# Designing a minibinder against a SufE family protein

The target is a SufE family protein from a Planctomycetia bacterium.

Target sequence: MARPNYTIIDFEKYLNQKRSEFNSYRKSGIQYVNKKLIELGRTLGEYPEVWKVKSNRVKGCTSNVFINIYLTNGKIFYSGHSDSEVVRGQLALLINGLNMLTPEEIVNHTEQYLNDFVKNTDVRFSMTISRANSLGTLYQFMKIKAEEFLN

Starting binder: NEEMEQELQAVLQNFQKEQRALPQIFQEVIKALKKYAKSGEISKGQFEKEVKEVRKMYNKENRELQREFKKAVKAIKAMFHHHHHHHHHH

The two are predicted to dock like this:
Amino acid sequence: MARPNYTIIDFEKYLNQKRSEFNSYRKSGIQYVNKKLIELGRTLGEYPEVWKVKSNRVKGCTSNVFINIYLTNGKIFYSGHSDSEVVRGQLALLINGLNMLTPEEIVNHTEQYLNDFVKNTDVRFSMTISRANSLGTLYQFMKIKAEEFLN
Amino acid sequence: NEEMEQELQAVLQNFQKEQRALPQIFQEVIKALKKYAKSGEISKGQFEKEVKEVRKMYNKENRELQREFKKAVKAIKAMFHHHHHHHHHH
Repeated sequence: MARPNYTIIDFEKYLNQKRSEFNSYRKSGIQYVNKKLIELGRTLGEYPEVWKVKSNRVKGCTSNVFINIYLTNGKIFYSGHSDSEVVRGQLALLINGLNMLTPEEIVNHTEQYLNDFVKNTDVRFSMTISRANSLGTLYQFMKIKAEEFLN
Repeated sequence: NEEMEQELQAVLQNFQKEQRALPQIFQEVIKALKKYAKSGEISKGQFEKEVKEVRKMYNKENRELQREFKKAVKAIKAMFHHHHHHHHHH
């Protein structure tokens, strides 16, 4: 039997687990939700200086944000960097969910699950995240980068 | 430079979008806190505390949005000015 690979089903499970986790903080207050998102951002790996190039820079963000992508054995791997703790939290949320999916899965299947997550998770009440609309902007940039591997 | 102008316009459009969104987000958060208090998911004491904290966050985010915009504009100009400093006379 072939070993299971990370698939869109695992992405949905990941988001459901994150939804349950963040919504469990409701009695601790909205600022605690923000704190936990920032803590998630500390799980980002290092971002090499050589990847801080113009093509990796996310346009339209008020923060300075870089996202790199590569493909290995048919799977996508993102790396991300920002000088903002909040944006690093958003990057970690997205990267931890999207890494090891195929380009086809990312481009065609992830958006509906992310939209449902945002709509149903108390992270939506973070004024910093919601004001910036940066989760959507980051995701669209990542999706466009993955699409380049399909052509 | 057309590339610089495109990046500046994108940052400006994002700034304006965020500026319009802040009061709407504030109202939606207050509305949700009212629902949680009514349903008993949070106490009346927690509701009062959270409303005060959300108002502080709203004021802080207004100030931070202005700073972030100015910093982004400055960073974009510096990026293209450094590249074009001595050689873009046409």

All structures here are predicted, and every verdict on binding comes from computation on them, not from measurement.

## Design 1

What does E61→A/I76→A do to the starting binder?

Result: It ranks about the same. Binder E61, in helix 2, hydrogen-bonds to target T128 and forms a salt bridge with R131, while alanine only grazes M127. Position 76 loses its faint touch on target R57, and binder E68 lets go of T62 and R131. These contacts appear dispensable here.

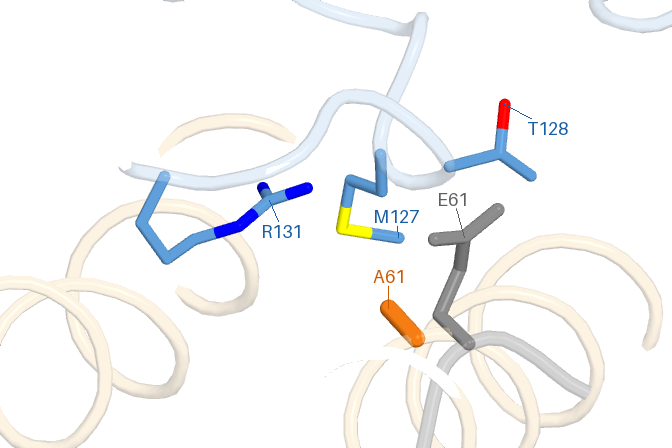
E61→A beside target M127, T128 and R131, with the old side chain gray, the new one orange and target residues blue. Here and below, any dashes link polar atoms that lie close in one sampled model; the text goes by what most predictions agree on, which may be fewer bonds.

## Design 2

How does E7→D/V29→L/E68→L fare?

Result: The ranking hardly moves. In helix 1, the shorter D7 loses the salt bridge to target R57, and L29 rests on target F125 as valine does. L68 still meets target T62, but leucine can neither hydrogen-bond to it nor pair with R131.

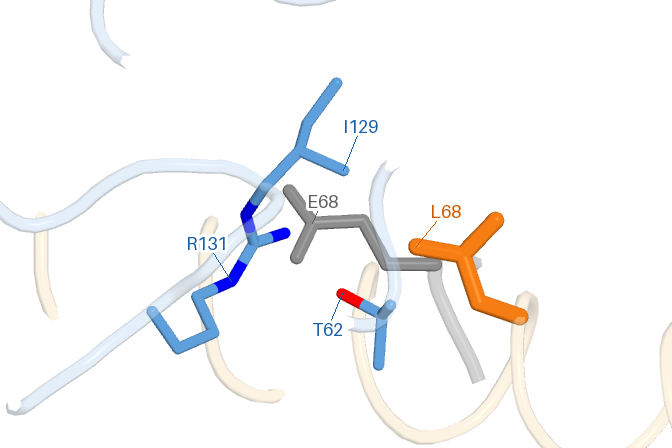
E68→L with target T62, I129 and R131.

## Design 3

What happens with E41→Y/V54→W/I76→E?

Result: This design is expected to be a far weaker binder, and no reliable complex emerges. In the parent sequence, loop residue E41 pairs with target R26, V54 brushes target I30 and M127, and I76 brushes target R57. Tryptophan may crowd the interface, but the three effects cannot be separated.

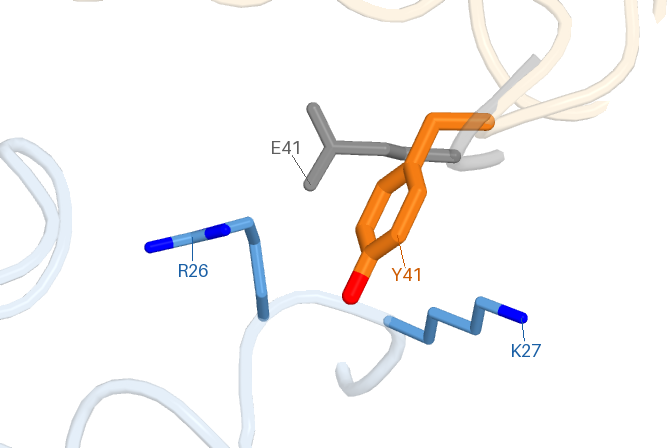
E41→Y with target R26 and K27.

## Design 4

Does E3→W change anything?

Result: Predicted binding is essentially unchanged. Near the start of helix 1, E3 forms a salt bridge with target K54, whereas tryptophan finds no lasting partner. The bridge from binder E7 to target R57 also goes, so neither ion pair seems essential.

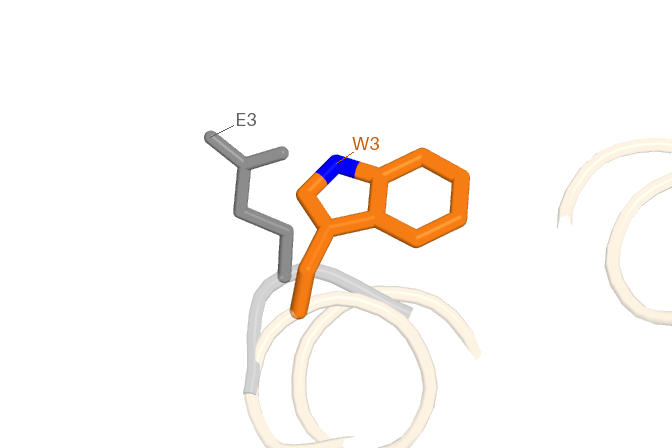
E3→W, with the old binder laid onto the new pose and no target residue near enough to draw.

## Design 5

Where does E18→D/I25→V land?

Result: It ranks level with the parent sequence. Both helix 1 side chains get shorter. D18 trades a salt bridge with target R131 for a hydrogen bond to N133, and V25 meets target A132 instead of S130 and R131. This loop seems to accept alternative contacts.

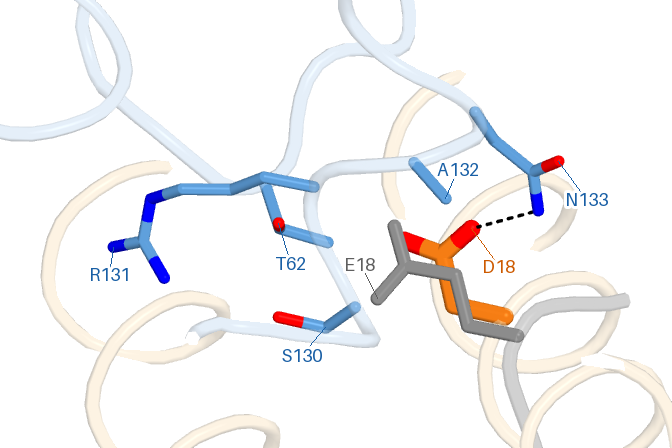
E18→D with target T62, R131, A132 and N133.

## Design 6

What comes of F26→E/E41→Q/L65→D?

Result: No real difference is predicted. Position 26 loses its hydrophobic contact with target M127, and D65 lies against target I129 where leucine meets R131. Neutral Q41 cannot form a salt bridge, yet still hydrogen-bonds to target R26.

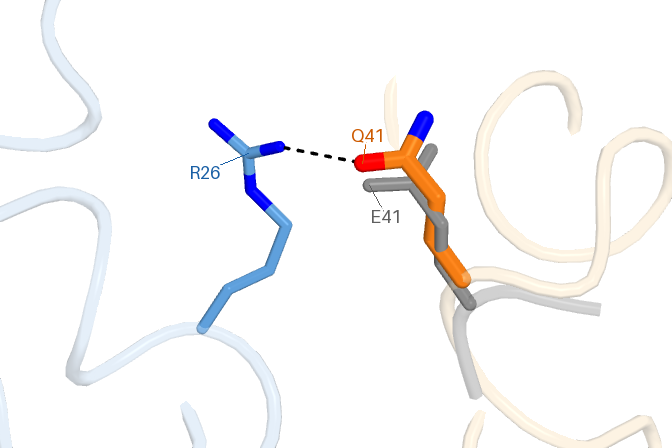
E41→Q with target R26.

## Design 7

What does I25→V do alone?

Result: The rank holds steady. One carbon smaller, the side chain leaves target S130 and R131 and only skims R124 and M127. Binder M57 now settles against target M127, which may compensate.

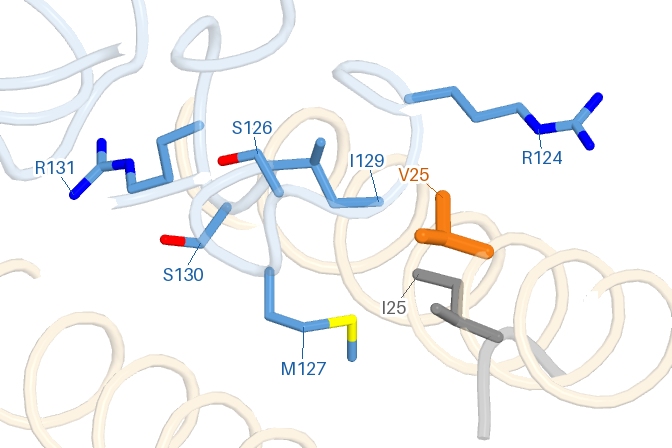
I25→V with target R124, M127, S130 and R131.

## Design 8

How does E53→L compare with the parent sequence?

Result: The two rank alike. In helix 2, a hydrogen bond to target Q31 gives way to nonpolar contact with the same residue, suggesting that either chemistry serves. The starting binder remains the parent sequence.

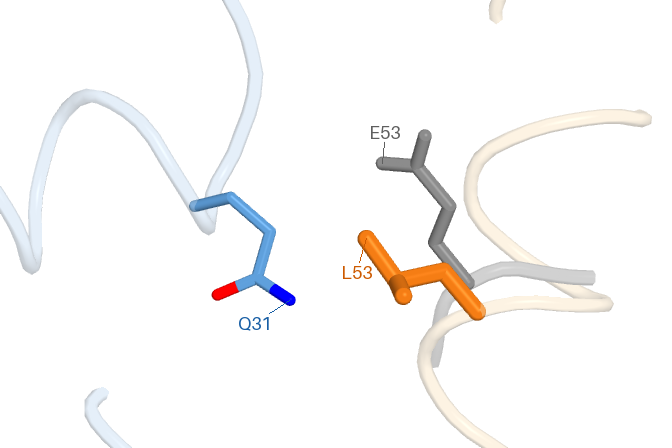
E53→L with target Q31.

## Design 9

What follows from Y36→E/A75→M?

Result: This design is expected to be a far stronger binder and becomes the parent sequence. Y36, in helix 1, hydrogen-bonds to target R26 and D122 and leans on F125. Glutamate instead forms a salt bridge with R26, as binder E41 and Q46 release that residue. In helix 2, A75 has no lasting contact, but the long, flexible methionine reaches target N64 and F66, an aromatic strand residue suited to a nonpolar partner.

Binder F15 also gains contact with target T62, and binder M57 with Q31 and N34. Both mutations plausibly help, but neither is tested alone.

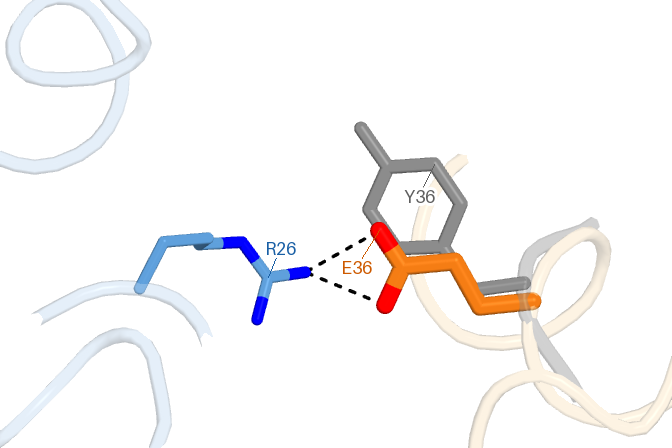
Y36→E with target R26, the old binder laid onto the new pose.

## Design 10

With E36 and M75 in place, what does E7→D/F15→L/A32→G do?

Result: It ranks far worse. The pose shifts, and D7 exchanges glutamate's salt bridge with target K59 for one with R57, adding a hydrogen bond to the G60 backbone. L15 still meets target T62, but G32 loses target F125, and binder E18 loses its hydrogen bond to T62. Glycine may loosen helix 1, though no single mutation can be blamed.

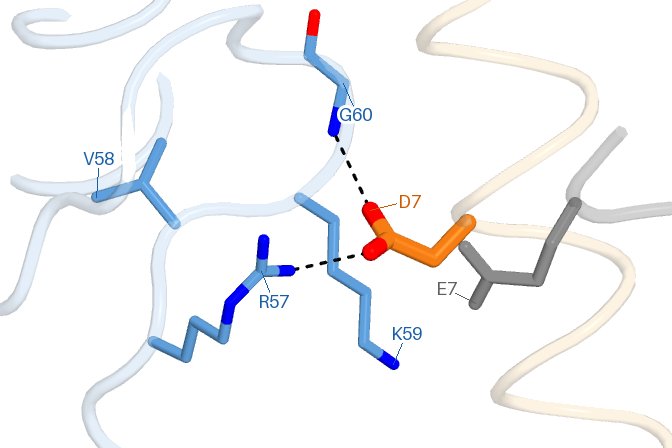
E7→D with target R57, K59 and G60, the old binder laid onto the new pose.

## Design 11

How does I25→V behave in this parent sequence?

Result: Again the ranking is about even. Position 25 moves from target T128 to M127, and binder V29 picks up R124 and M127 while binder A32 leaves F125. Either branched hydrophobic side chain appears to fit.

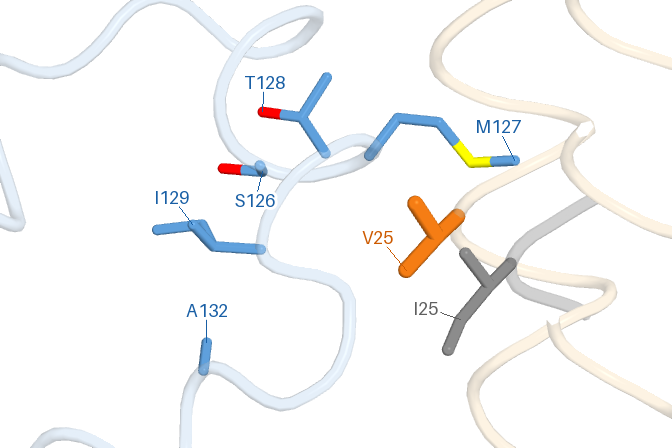
I25→V with target M127, T128 and I129.

## Design 12

What is the effect of E7→K/E68→R?

Result: A far weaker binder is expected, with no trustworthy placement on the target. In the parent sequence, E7 pairs with target K59 and E68 with target R131. Both mutations put positive charge opposite positive charge, so repulsion is a likely cause, although their shares are unknown.

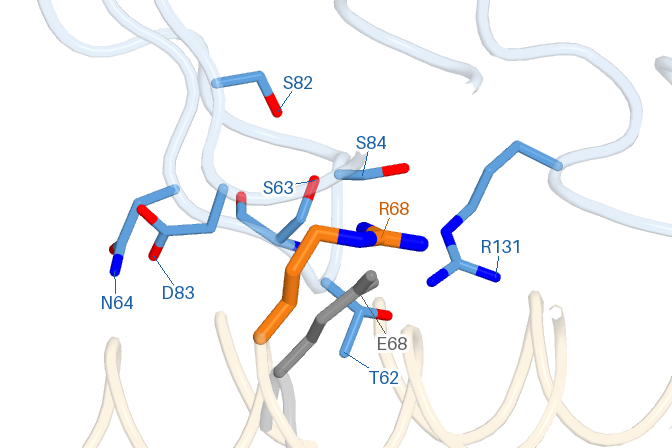
E68→R with target S63, D83, S84 and R131, the variant laid onto the earlier design's pose.

## Design 13

And E68→S by itself?

Result: It neither gains nor loses rank. Serine gives up the salt bridge to target R131 and the contact with S84, sitting against T62 and S63. As with leucine in design 2, removing this charge is tolerated, so the bridge seems optional.

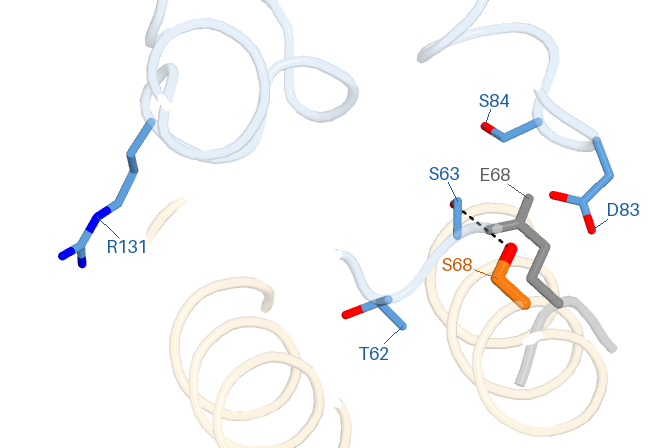
E68→S with target T62, S63, S84 and R131.

## Design 14

What does E64→K bring?

Result: The design ranks worse. E64, in helix 2, has no steady target partner, and lysine merely brushes target V86. Binder V11 and E18 even gain contacts with target G60 and R131, respectively, so the contacts do not explain the decline.

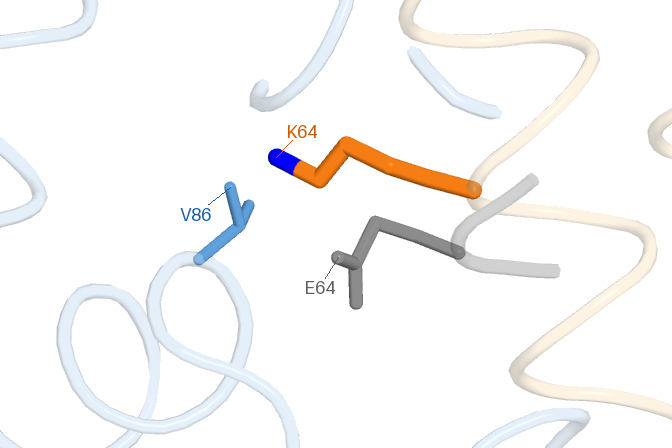
E64→K with target V86.

## Design 15

Does K71→N matter?

Result: Predicted binding stays much the same. Position 71 hydrogen-bonds to target N64 through its own backbone, which asparagine offers just as lysine does. Elsewhere, binder E36 switches from target R26 to R124.

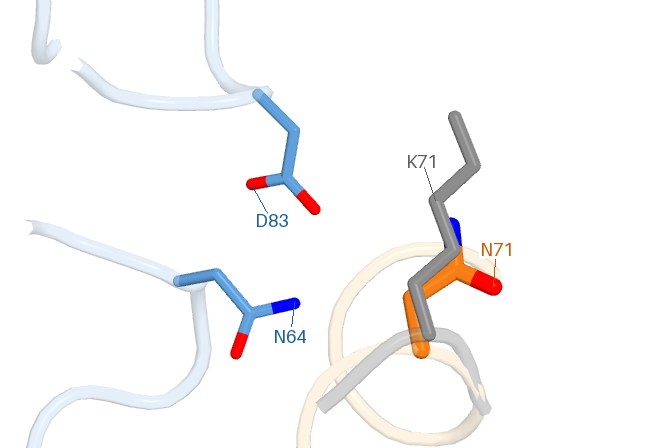
K71→N with target N64 and D83.

## Design 16

How does N14→Q turn out?

Result: It ties, roughly, with the parent sequence. N14, in helix 1, hydrogen-bonds to the backbone of target G60. The longer glutamine loses that bond but lies across G60 and C61, apparently an even trade.

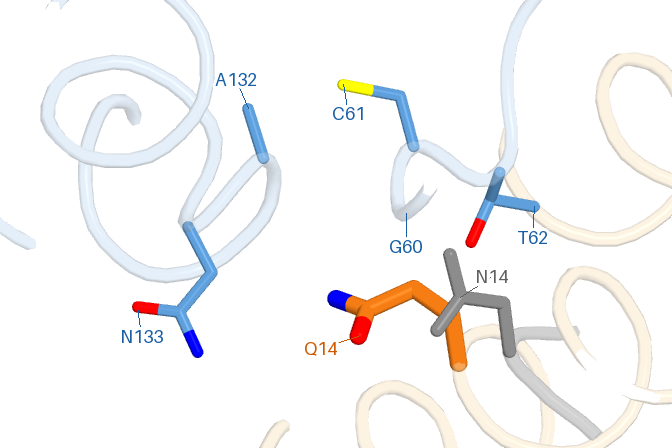
N14→Q with target G60, C61 and T62.

## Design 17

What happens with A72→S?

Result: A stronger binder is expected, and this becomes the parent sequence. A72, in helix 2, only skims target R57, T62 and N64. Serine adds a hydroxyl that hydrogen-bonds to the backbone of T62 and N64. As the sole mutation, it earns the credit, probably because it satisfies the loop's polar groups with little added bulk.

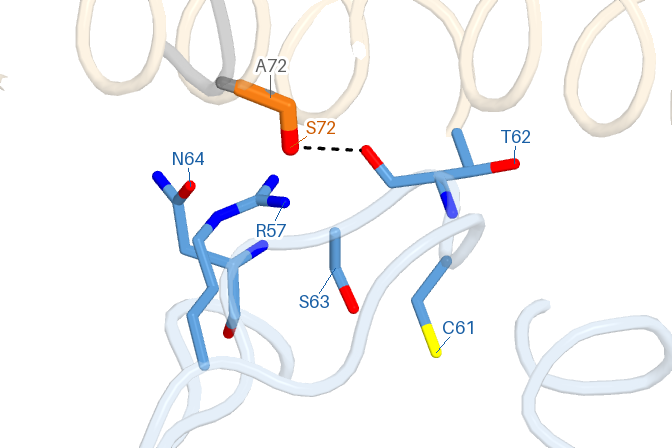
A72→S with target R57, T62 and N64.

## Design 18

With S72 carried forward, how does L22→A/E53→A/F69→Y fare?

Result: It ranks better and is kept. The mutated positions change little at the interface: A22 grazes target I129 where leucine has no steady contact, A53 lies against target Q31 as glutamate does, and Y69, like phenylalanine, only brushes target T62. However, binder E50 gains contact with target G29 and a hydrogen bond to the I30 backbone, and binder Y58 meets target I129. The benefit may therefore be indirect, and it cannot be assigned to one mutation.

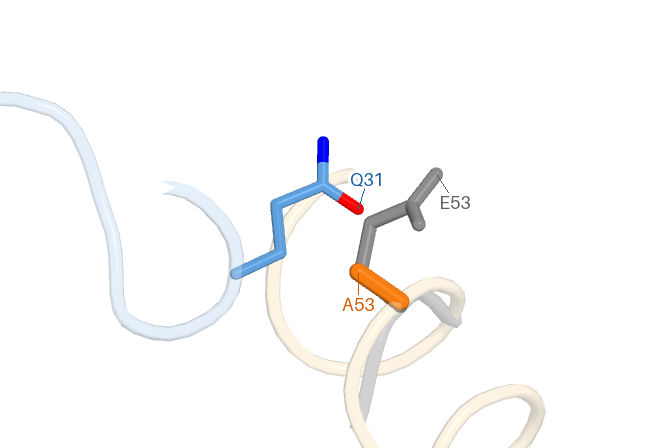
E53→A with target Q31.

## What this target wants

Design 18 is the best overall. It carries L22→A/Y36→E/E53→A/F69→Y/A72→S/A75→M, ranks far better than the starting binder, and has a confidently predicted interface.

Final sequence: NEEMEQELQAVLQNFQKEQRAAPQIFQEVIKALKKEAKSGEISKGQFEKEVKAVRKMYNKENRELQREYKKSVKMIKAMFHHHHHHHHHH

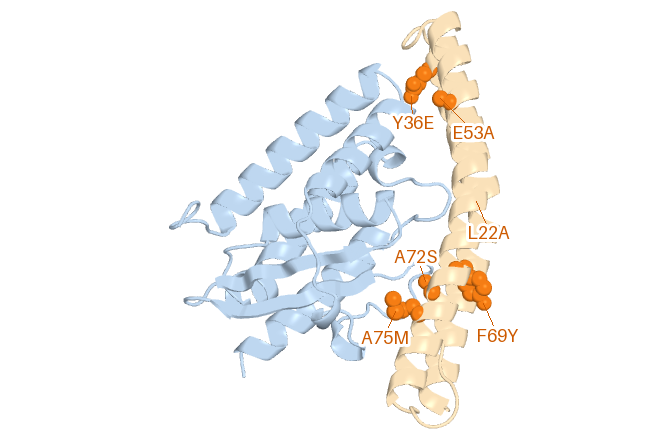
The final complex, target pale blue and binder pale orange, with side chains that differ from the start as orange spheres.

Along the target's G60–N64 loop, the predictions favor hydrogen-bonding partners. Small, polar S72 has the clearest evidence, and binder N14 and E18 also bond here.

They favor nonpolar side chains at binder M75 and M79 against target F66, at binder L33, V54 and M57 around target I30, and at binder I25 and Y58 against target I129. Acidic residues face the basic patches: binder E36 and E50 at target R26, E7 at target R57 and K59, and E61 and E68 at target R131. Of these nonpolar and acidic residues, M75 and E36 arrive together in the only large gain.

Binder positions 14, 25, 53, 68 and 71 tolerate the single substitutions tried. The predictions disfavor lysine at 64 and positive charges at 7 and 68 together. Tryptophan at 54 and glycine at 32 also warrant caution, though each appears only alongside other mutations.